Point mutations in a minibinder against a Sphingobacterium DUF2185 protein

Target, a DUF2185 domain-containing protein from Sphingobacterium: MELINYFSDANEAVLTTSFVLNKTDQITRVYHHLEDGMWEFISDRAVEESDYKVISMEEILNTDEELLSLSDMERGFFAYRKEPNGTFEIKPSIL

Starting design, a 69-residue minibinder: MSEYIKKAIRYRVLLKKLILKLEEGKVSEEVIEAIKAFELKSPSEKELDKVIDMLENDPDKAIEYFKKQ

Computed backbone of the complex, before any changes:
């Protein structure tokens, strides 16, 4: 799995939402959380807490090739793109 | 998942609901900039608890809190 080699652990648990998983939404926001190293891949949609899901890093990386550009993003950083197919802009993490 | 991240998620859920309601009634740029500043400063877990409580129970109080930060 070539995509897996860009991130340290393909079986690592990551956060996303059911709307990303069911392909209703595309990923526009990515966090690499400082607090525990958790990765979070979400859209701009207003969701409920119950919409959050935990899946493997491998599963989420298969959804969007552009995610590979974030493999070196350190903890405490946040990536955002306005367009689903756009390039991510990386900044220090926000809430 | 850490407790801080769980609270950050709850904060986002509540804040989004507030922003949607404020857009119906006009959101001042001052309030939007204050919210952005709060989010950038990496607030403590205690600060997050306080804001979550205000967002749940008294949104006007949350807005005043943001403005004072």
């Amino acid at each position: 799995m070539e995509l897996i080699n860009y991130f340290s652990d393909a079986n690592e648990a990551v956060l996303t939402t059911s709307f990303v998983l069911n392909k209703t939404d595309q990923i526009t926001r990515v966090y690499h959380h400082l607090e525990d190293g958790m990765w979070e891949f979400i859209s701009d949609r207003a969701v409920e807490e119950s919409d959050y899901k935990v899946i493997s890093m491998e599963e989420i990386l298969n959804t969007d090739e552009e995610l590979l550009s974030l493999s070196d993003m350190e903890r405490g950083f946040f990536a955002y793109r306005k367009e689903p197919n756009g390039t991510f802009e990386i900044k220090p993490s926000i809430l | 998942m850490s407790e801080y991240i769980k609270k950050a998620i709850r904060y986002r859920v509540l804040l989004k609901k507030l922003i949607l309601k404020l857009e119906e009634g006009k959101v001042s740029e001052e309030v939007i900039e204050a919210i952005k500043a709060f989010e950038l400063k990496s607030p403590s877990e205690k600060e997050l608890d306080k804001v979550i409580d205000m967002l749940e129970n008294d949104p006007d109080k949350a807005i005043e809190y943001f403005k004072k930060q």

In the starting complex, binder helix 1 lies across a target surface that mixes aromatic residues (Tyr31, His33, Tyr52) with acidic ones (Glu35, Glu40, Glu48, Glu49). Helix 2, the following loop and helix 3 gather around the target's hydrophobic C-terminal residues, Ile94 and Leu95. All structures and binding outcomes described here are computational predictions, not measurements. Each variant is made from, and compared with, the working design, meaning the best design so far.

1. Predicted affinity after mutating binder Arg12 to Glu stands far below that of the starting design. In helix 1, the arginine forms a salt bridge with target Glu40, hydrogen-bonds to Tyr52 and rests against Tyr31 and Leu95. The variant cannot be placed reliably on the target, plausibly because an attractive charge pair becomes two acids facing each other.

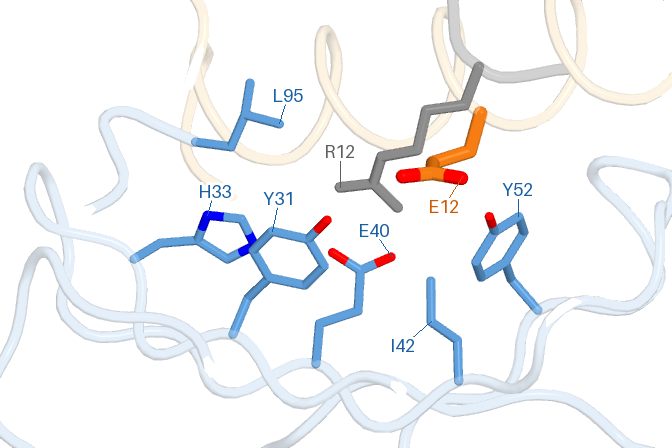
Binder Arg12 to Glu, with the old side chain in gray, the new one in orange and target residues, including Tyr31, Glu40, Tyr52 and Leu95, in blue. Here and below, any dashes link polar atoms that lie close in one sampled model; only those that persist from model to model count as bonds in the text.

2. When binder Val51 is mutated to Leu, modelled binding gets better, and this variant becomes the working design. The helix 3 valine has no persistent target contact, whereas the longer leucine just grazes target Leu95. The binder also shifts, adding a hydrogen bond from its Ser2 to target Asp36 and bringing its Tyr4 and Leu40 against target His33 and Arg29, respectively. The gain may owe more to this reseating than to the leucine's own contact.

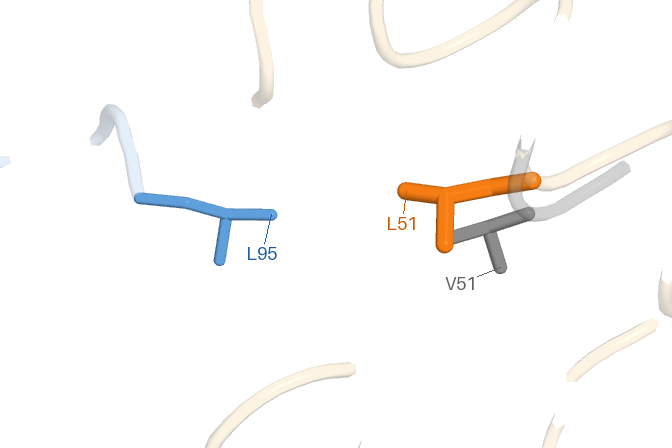
Binder Val51 to Leu beside target Leu95, with the old binder superimposed on the new pose.

3. Mutating binder Ser42 to Asn produces weaker predicted binding. At this loop position, both residues touch target Tyr31, hydrogen-bond to His33 and pair backbone to backbone with Ser93, and asparagine adds packing against Ser93. Elsewhere, hydrogen bonds rearrange, with losses that include binder Arg12 to target Tyr52 and binder Lys41 to the backbone of target Pro92. The larger side chain may fit at its neighbors' expense.

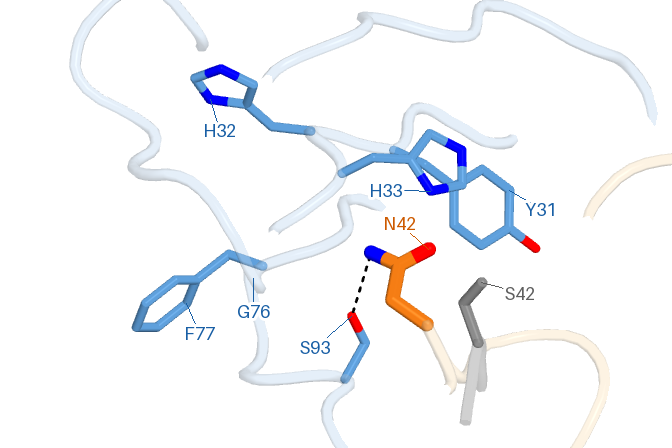
Binder Ser42 to Asn, with target residues including Tyr31, His33 and Ser93.

4. Computed affinity after mutating binder Lys16 to Gln stands above that of the working design, and the mutation is carried forward. The helix 1 lysine hydrogen-bonds to the backbone of target Asp44 but holds its positive charge near target Arg29. Glutamine keeps the packing against target Ala46 and bonds to the Val47 backbone instead. It probably helps by removing the repulsion while still donating a hydrogen bond.

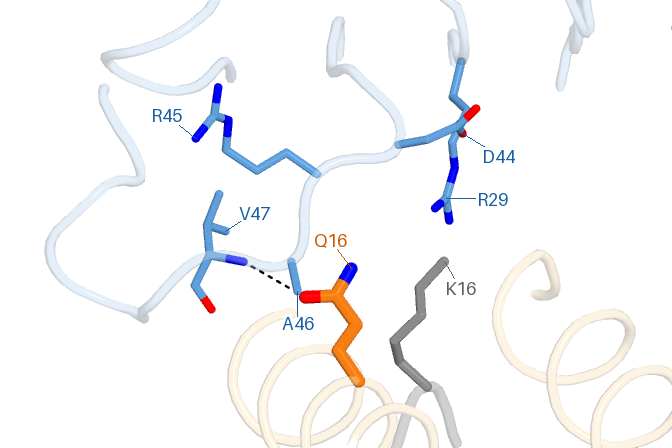
Binder Lys16 to Gln, with target Arg29 and the stretch from Asp44 to Val47.

5. With binder Ile5 mutated to Trp, predicted binding gets much worse. Near the start of helix 1, the isoleucine sits against target His33, Asp36 and Met38. Tryptophan keeps Met38 but exchanges the others for Leu15 and Val54, and binder Ser2 loses its hold on target Asp36. The ring seems too large for the space isoleucine fills.

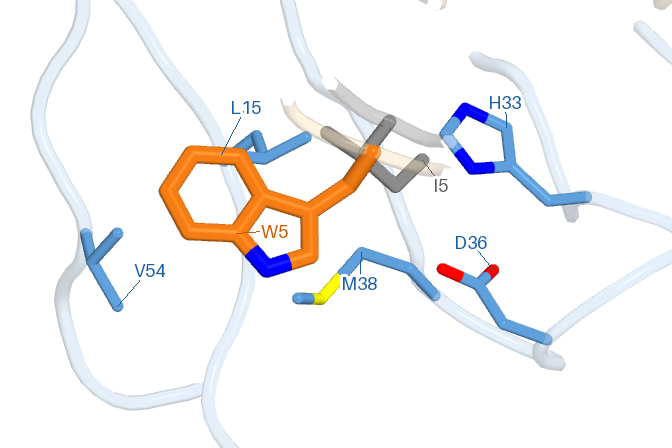
Binder Ile5 to Trp, with target Leu15, His33, Asp36, Met38 and Val54.

6. Mutating binder Glu39 to Ile produces far weaker modelled binding. This helix 2 glutamate engages target Arg29 through a salt bridge and a backbone hydrogen bond. Isoleucine makes no lasting contact and the binder docks differently, suggesting that the charge pair helps set its orientation.

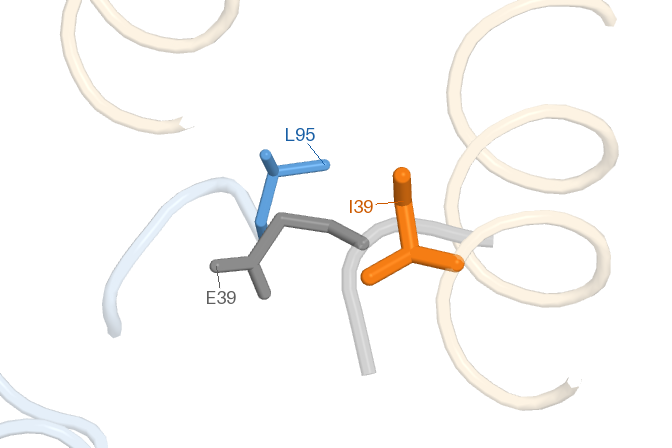
Binder Glu39 to Ile, with target Leu95 and the old binder overlaid on the new pose.

7. Expected affinity after mutating binder Gln16 to Phe falls below that of the working design. Phenylalanine still lies against target Ala46, but its ring cannot make glutamine's hydrogen bond to the Val47 backbone. An uncharged side chain alone therefore appears insufficient to match glutamine.

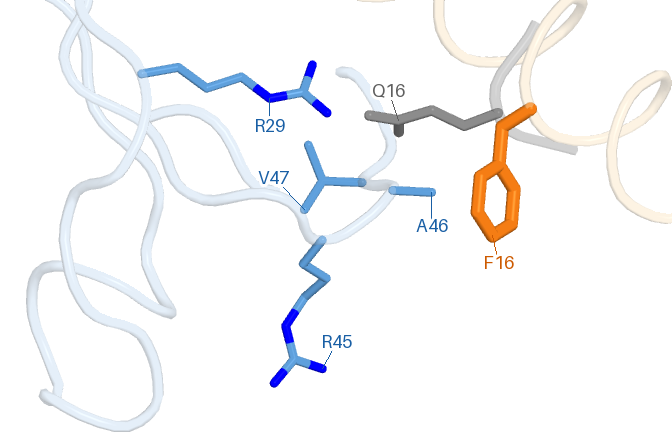
Binder Gln16 to Phe, with target Arg29, Arg45, Ala46 and Val47.

8. When binder Arg10 is mutated to Tyr, predicted binding stays about where it was, and the working design keeps arginine. The salt bridge from this helix 1 position to target Glu49 disappears, and tyrosine finds no stable partner. Either the bridge contributes little, or new contacts elsewhere, such as binder Glu47 against target Leu95, offset its loss.

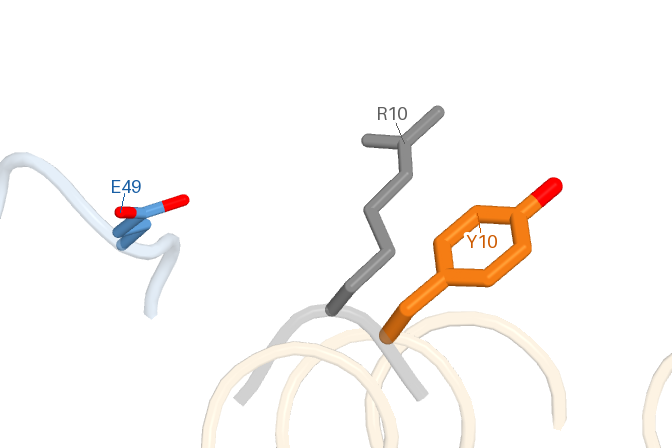
Binder Arg10 to Tyr beside target Glu49.

9. Mutating binder Arg10 to Asn leaves computed binding essentially unaltered, and arginine again stays. Asparagine also gives up the bridge to target Glu49 without a contact of its own, while packing rearranges around the binder's N-terminus. That two such different replacements are tolerated suggests the bridge is dispensable.

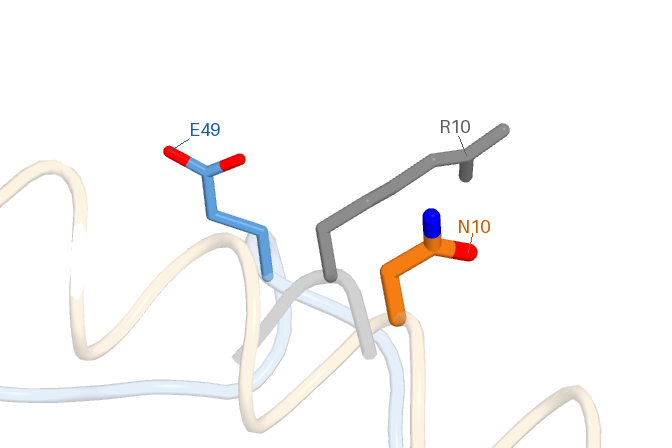
Binder Arg10 to Asn beside target Glu49.

10. Predicted affinity after mutating binder Met1 to Tyr stands below that of the working design. The N-terminal methionine only brushes target Leu15 and Val54, whereas tyrosine packs against both. Binder Ser42 meanwhile trades its packing against target Ser93 for contacts with Tyr31 and His33. These changes do not explain the decline.

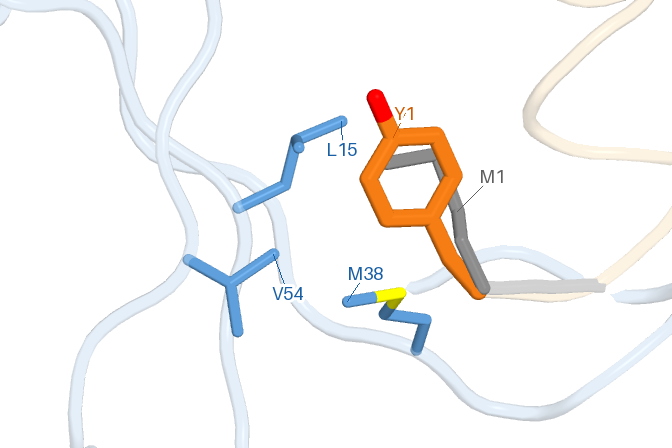
Binder Met1 to Tyr, with target Leu15, Met38 and Val54.

11. With binder Gln16 mutated to Glu, modelled binding gets much worse. Glutamate has nearly the same shape and still touches target Ala46, but the hydrogen bond to the Val47 backbone is lost. Nearby target Arg29 offers it no salt bridge. A carboxylate cannot donate to backbone carbonyls and is costly to remove from water, which may explain why it fares worse than phenylalanine.

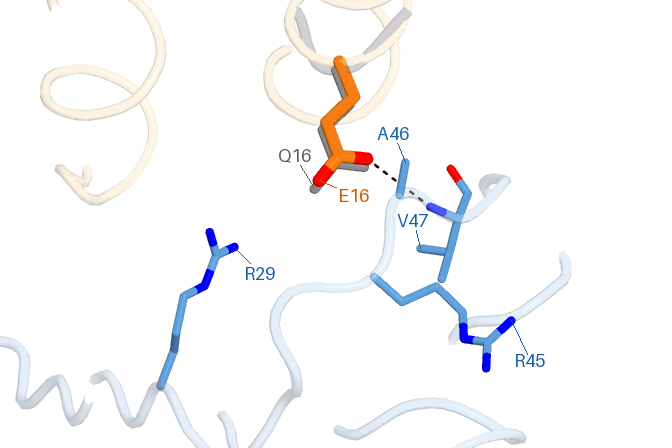
Binder Gln16 to Glu, with target Arg29, Arg45, Ala46 and Val47.

12. Mutating binder Glu39 to Tyr produces far weaker predicted binding. Like isoleucine, tyrosine loses the links to target Arg29 and settles on nothing else. The binder shifts, and its Arg12 loses contact with target Ile42 and Tyr52. Neither an aliphatic nor an aromatic residue substitutes, which points to the negative charge as the useful feature.

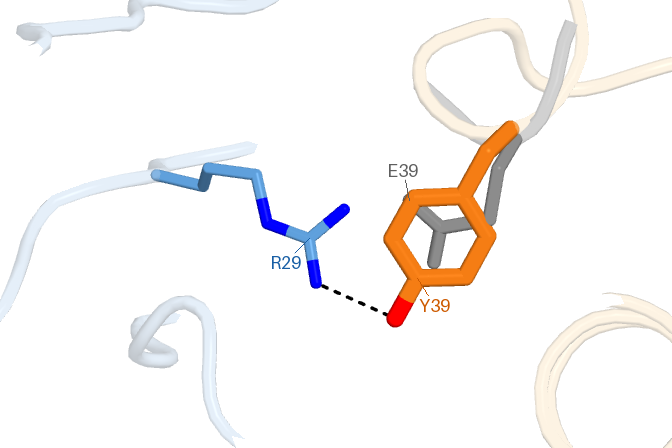
Binder Glu39 to Tyr beside target Arg29.

13. Computed affinity after mutating binder Leu40 to Glu rises above that of the working design, and the mutation is carried forward. The helix 2 leucine lies against target Arg29, Phe78 and Tyr80. Glutamate keeps the Phe78 contact and reaches target Lys91, packing against it and forming a salt bridge. A backbone hydrogen bond to target Tyr31 passes from this position to binder Glu39. The new charge pair probably outweighs the hydrophobic contact given up.

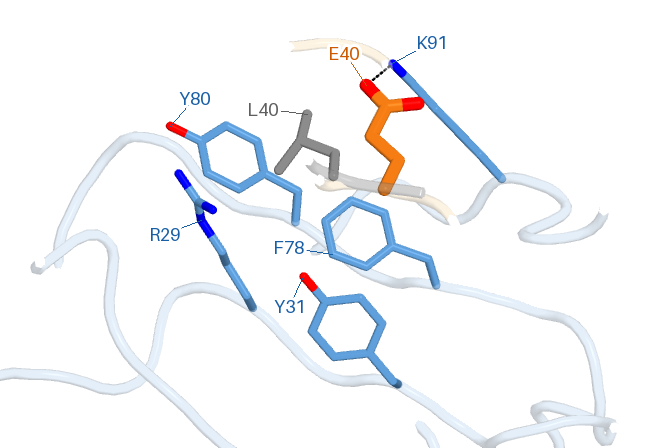
Binder Leu40 to Glu, with target Arg29, Tyr31, Phe78, Tyr80 and Lys91.

14. When binder Glu39 is mutated to Ile in this new working design, expected binding gets much worse. The salt bridge to target Arg29 and the backbone hydrogen bond to target Tyr31 both vanish, and the binder again adopts a different pose. The new glutamate next door apparently cannot cover for the loss.

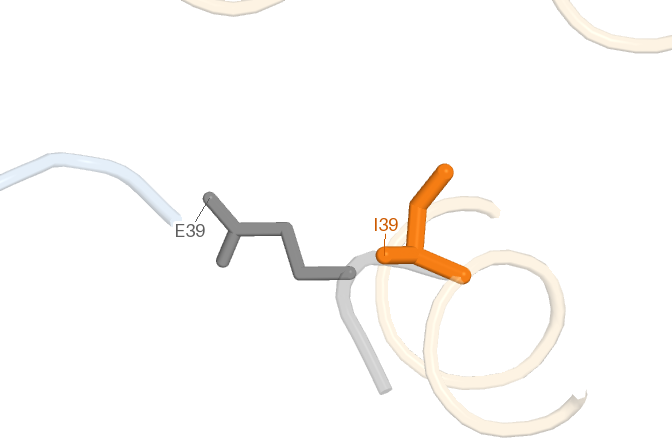
Binder Glu39 to Ile, with the old binder superimposed on the new pose and no target residue near enough to draw.

15. Mutating binder Lys41 to Asn produces much weaker modelled binding. The loop lysine runs along target Ser93 and Leu95 and hydrogen-bonds to the Ile94 backbone, whereas asparagine only packs against Ile94. Binder Ser42 also loses its backbone pairing with target Ser93. The shorter side chain likely holds the target's tail less well, and new hydrogen bonds elsewhere do not appear to compensate.

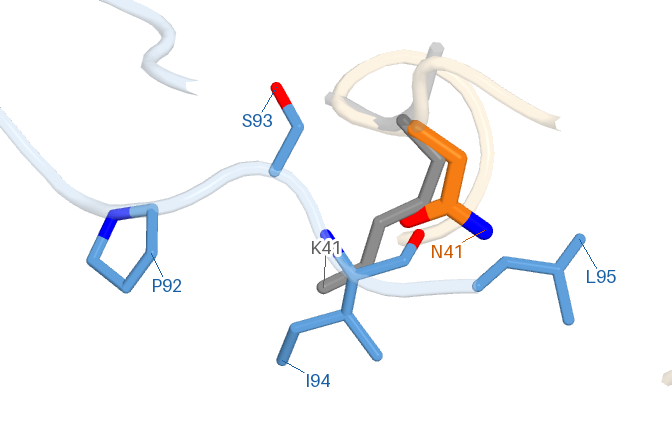
Binder Lys41 to Asn, with target Pro92, Ser93, Ile94 and Leu95.

16. Predicted affinity after mutating binder Pro43 to Phe stands far below that of the working design. Both residues contact target Leu95, but binder Ser42 exchanges its hydrogen bond to target His33 for one to Ser93, and binder Tyr4 leaves target His33 and Asp36. Proline restricts the backbone, so its value may lie in shaping this loop.

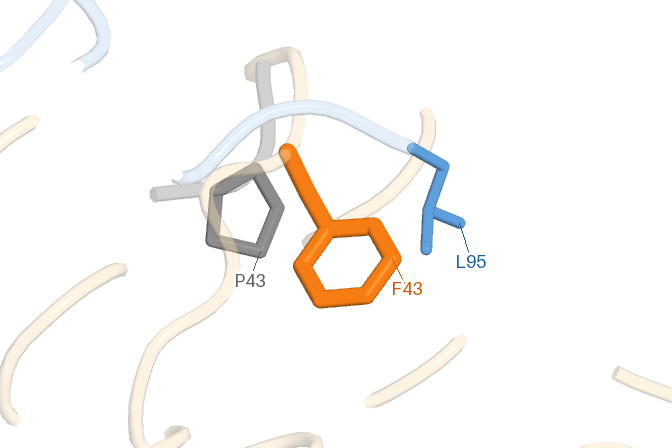
Binder Pro43 to Phe beside target Leu95.

17. With binder Val13 mutated to Leu, computed binding gets much worse. The helix 1 valine nestles against target Glu48 and Glu49, while the leucine variant yields no dependable complex. The longer side chain may keep the helix from seating, although there is no reliable structure to confirm this.

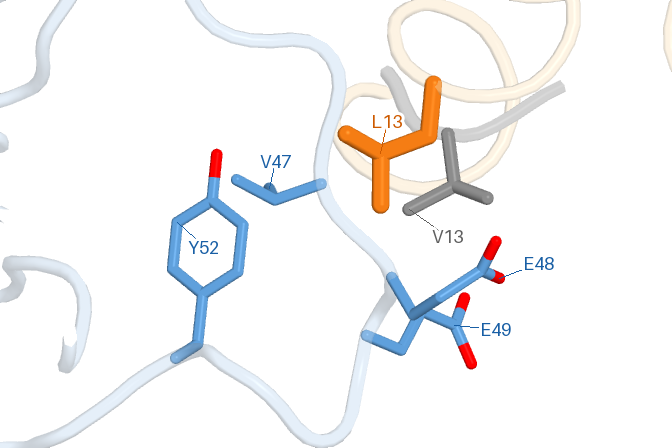
Binder Val13 to Leu, with target Val47, Glu48, Glu49 and Tyr52.

The best design overall combines Val51 to Leu, Lys16 to Gln and Leu40 to Glu. It is predicted to bind far better than the starting design, and its interface is modelled with confidence.

Final design: MSEYIKKAIRYRVLLQKLILKLEEGKVSEEVIEAIKAFEEKSPSEKELDKLIDMLENDPDKAIEYFKKQ

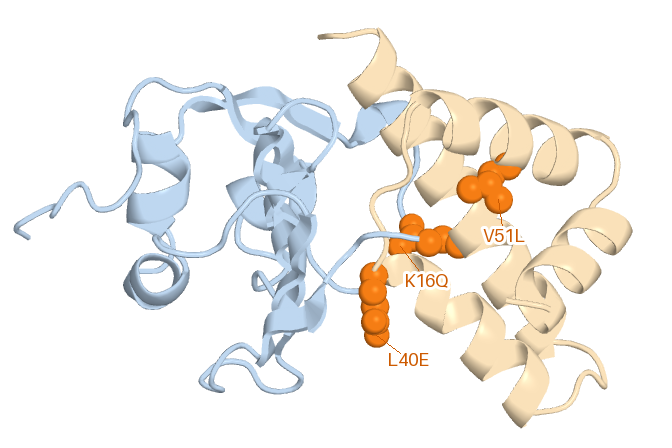
The final complex, with the target in pale blue, the binder in pale orange and side chains that differ from the start as orange spheres.

Along binder helix 1, the predictions favor arginine at position 12, opposite target Glu40, and compact branched residues at positions 5 and 13. Position 16 does best with glutamine, a neutral hydrogen-bond donor, although the final complex shows only its packing against target Ala46. Position 10 tolerates both replacements tried. Binder Tyr4, Ile9 and Lys17 also line the interface but remain untested.

Further along the binder, the predictions favor glutamates at positions 39 and 40, paired with target Arg29 and Lys91, respectively. The target's tail is best matched by a long lysine at binder position 41, a small serine at 42 and a rigid proline at 43, with leucine preferred to valine at 51. Predicted binding suffers from an acid at binder position 12 or 16, loss of the acid at 39, a shorter side chain at 41, and bulkier residues at 1, 5, 13, 16, 42 or 43.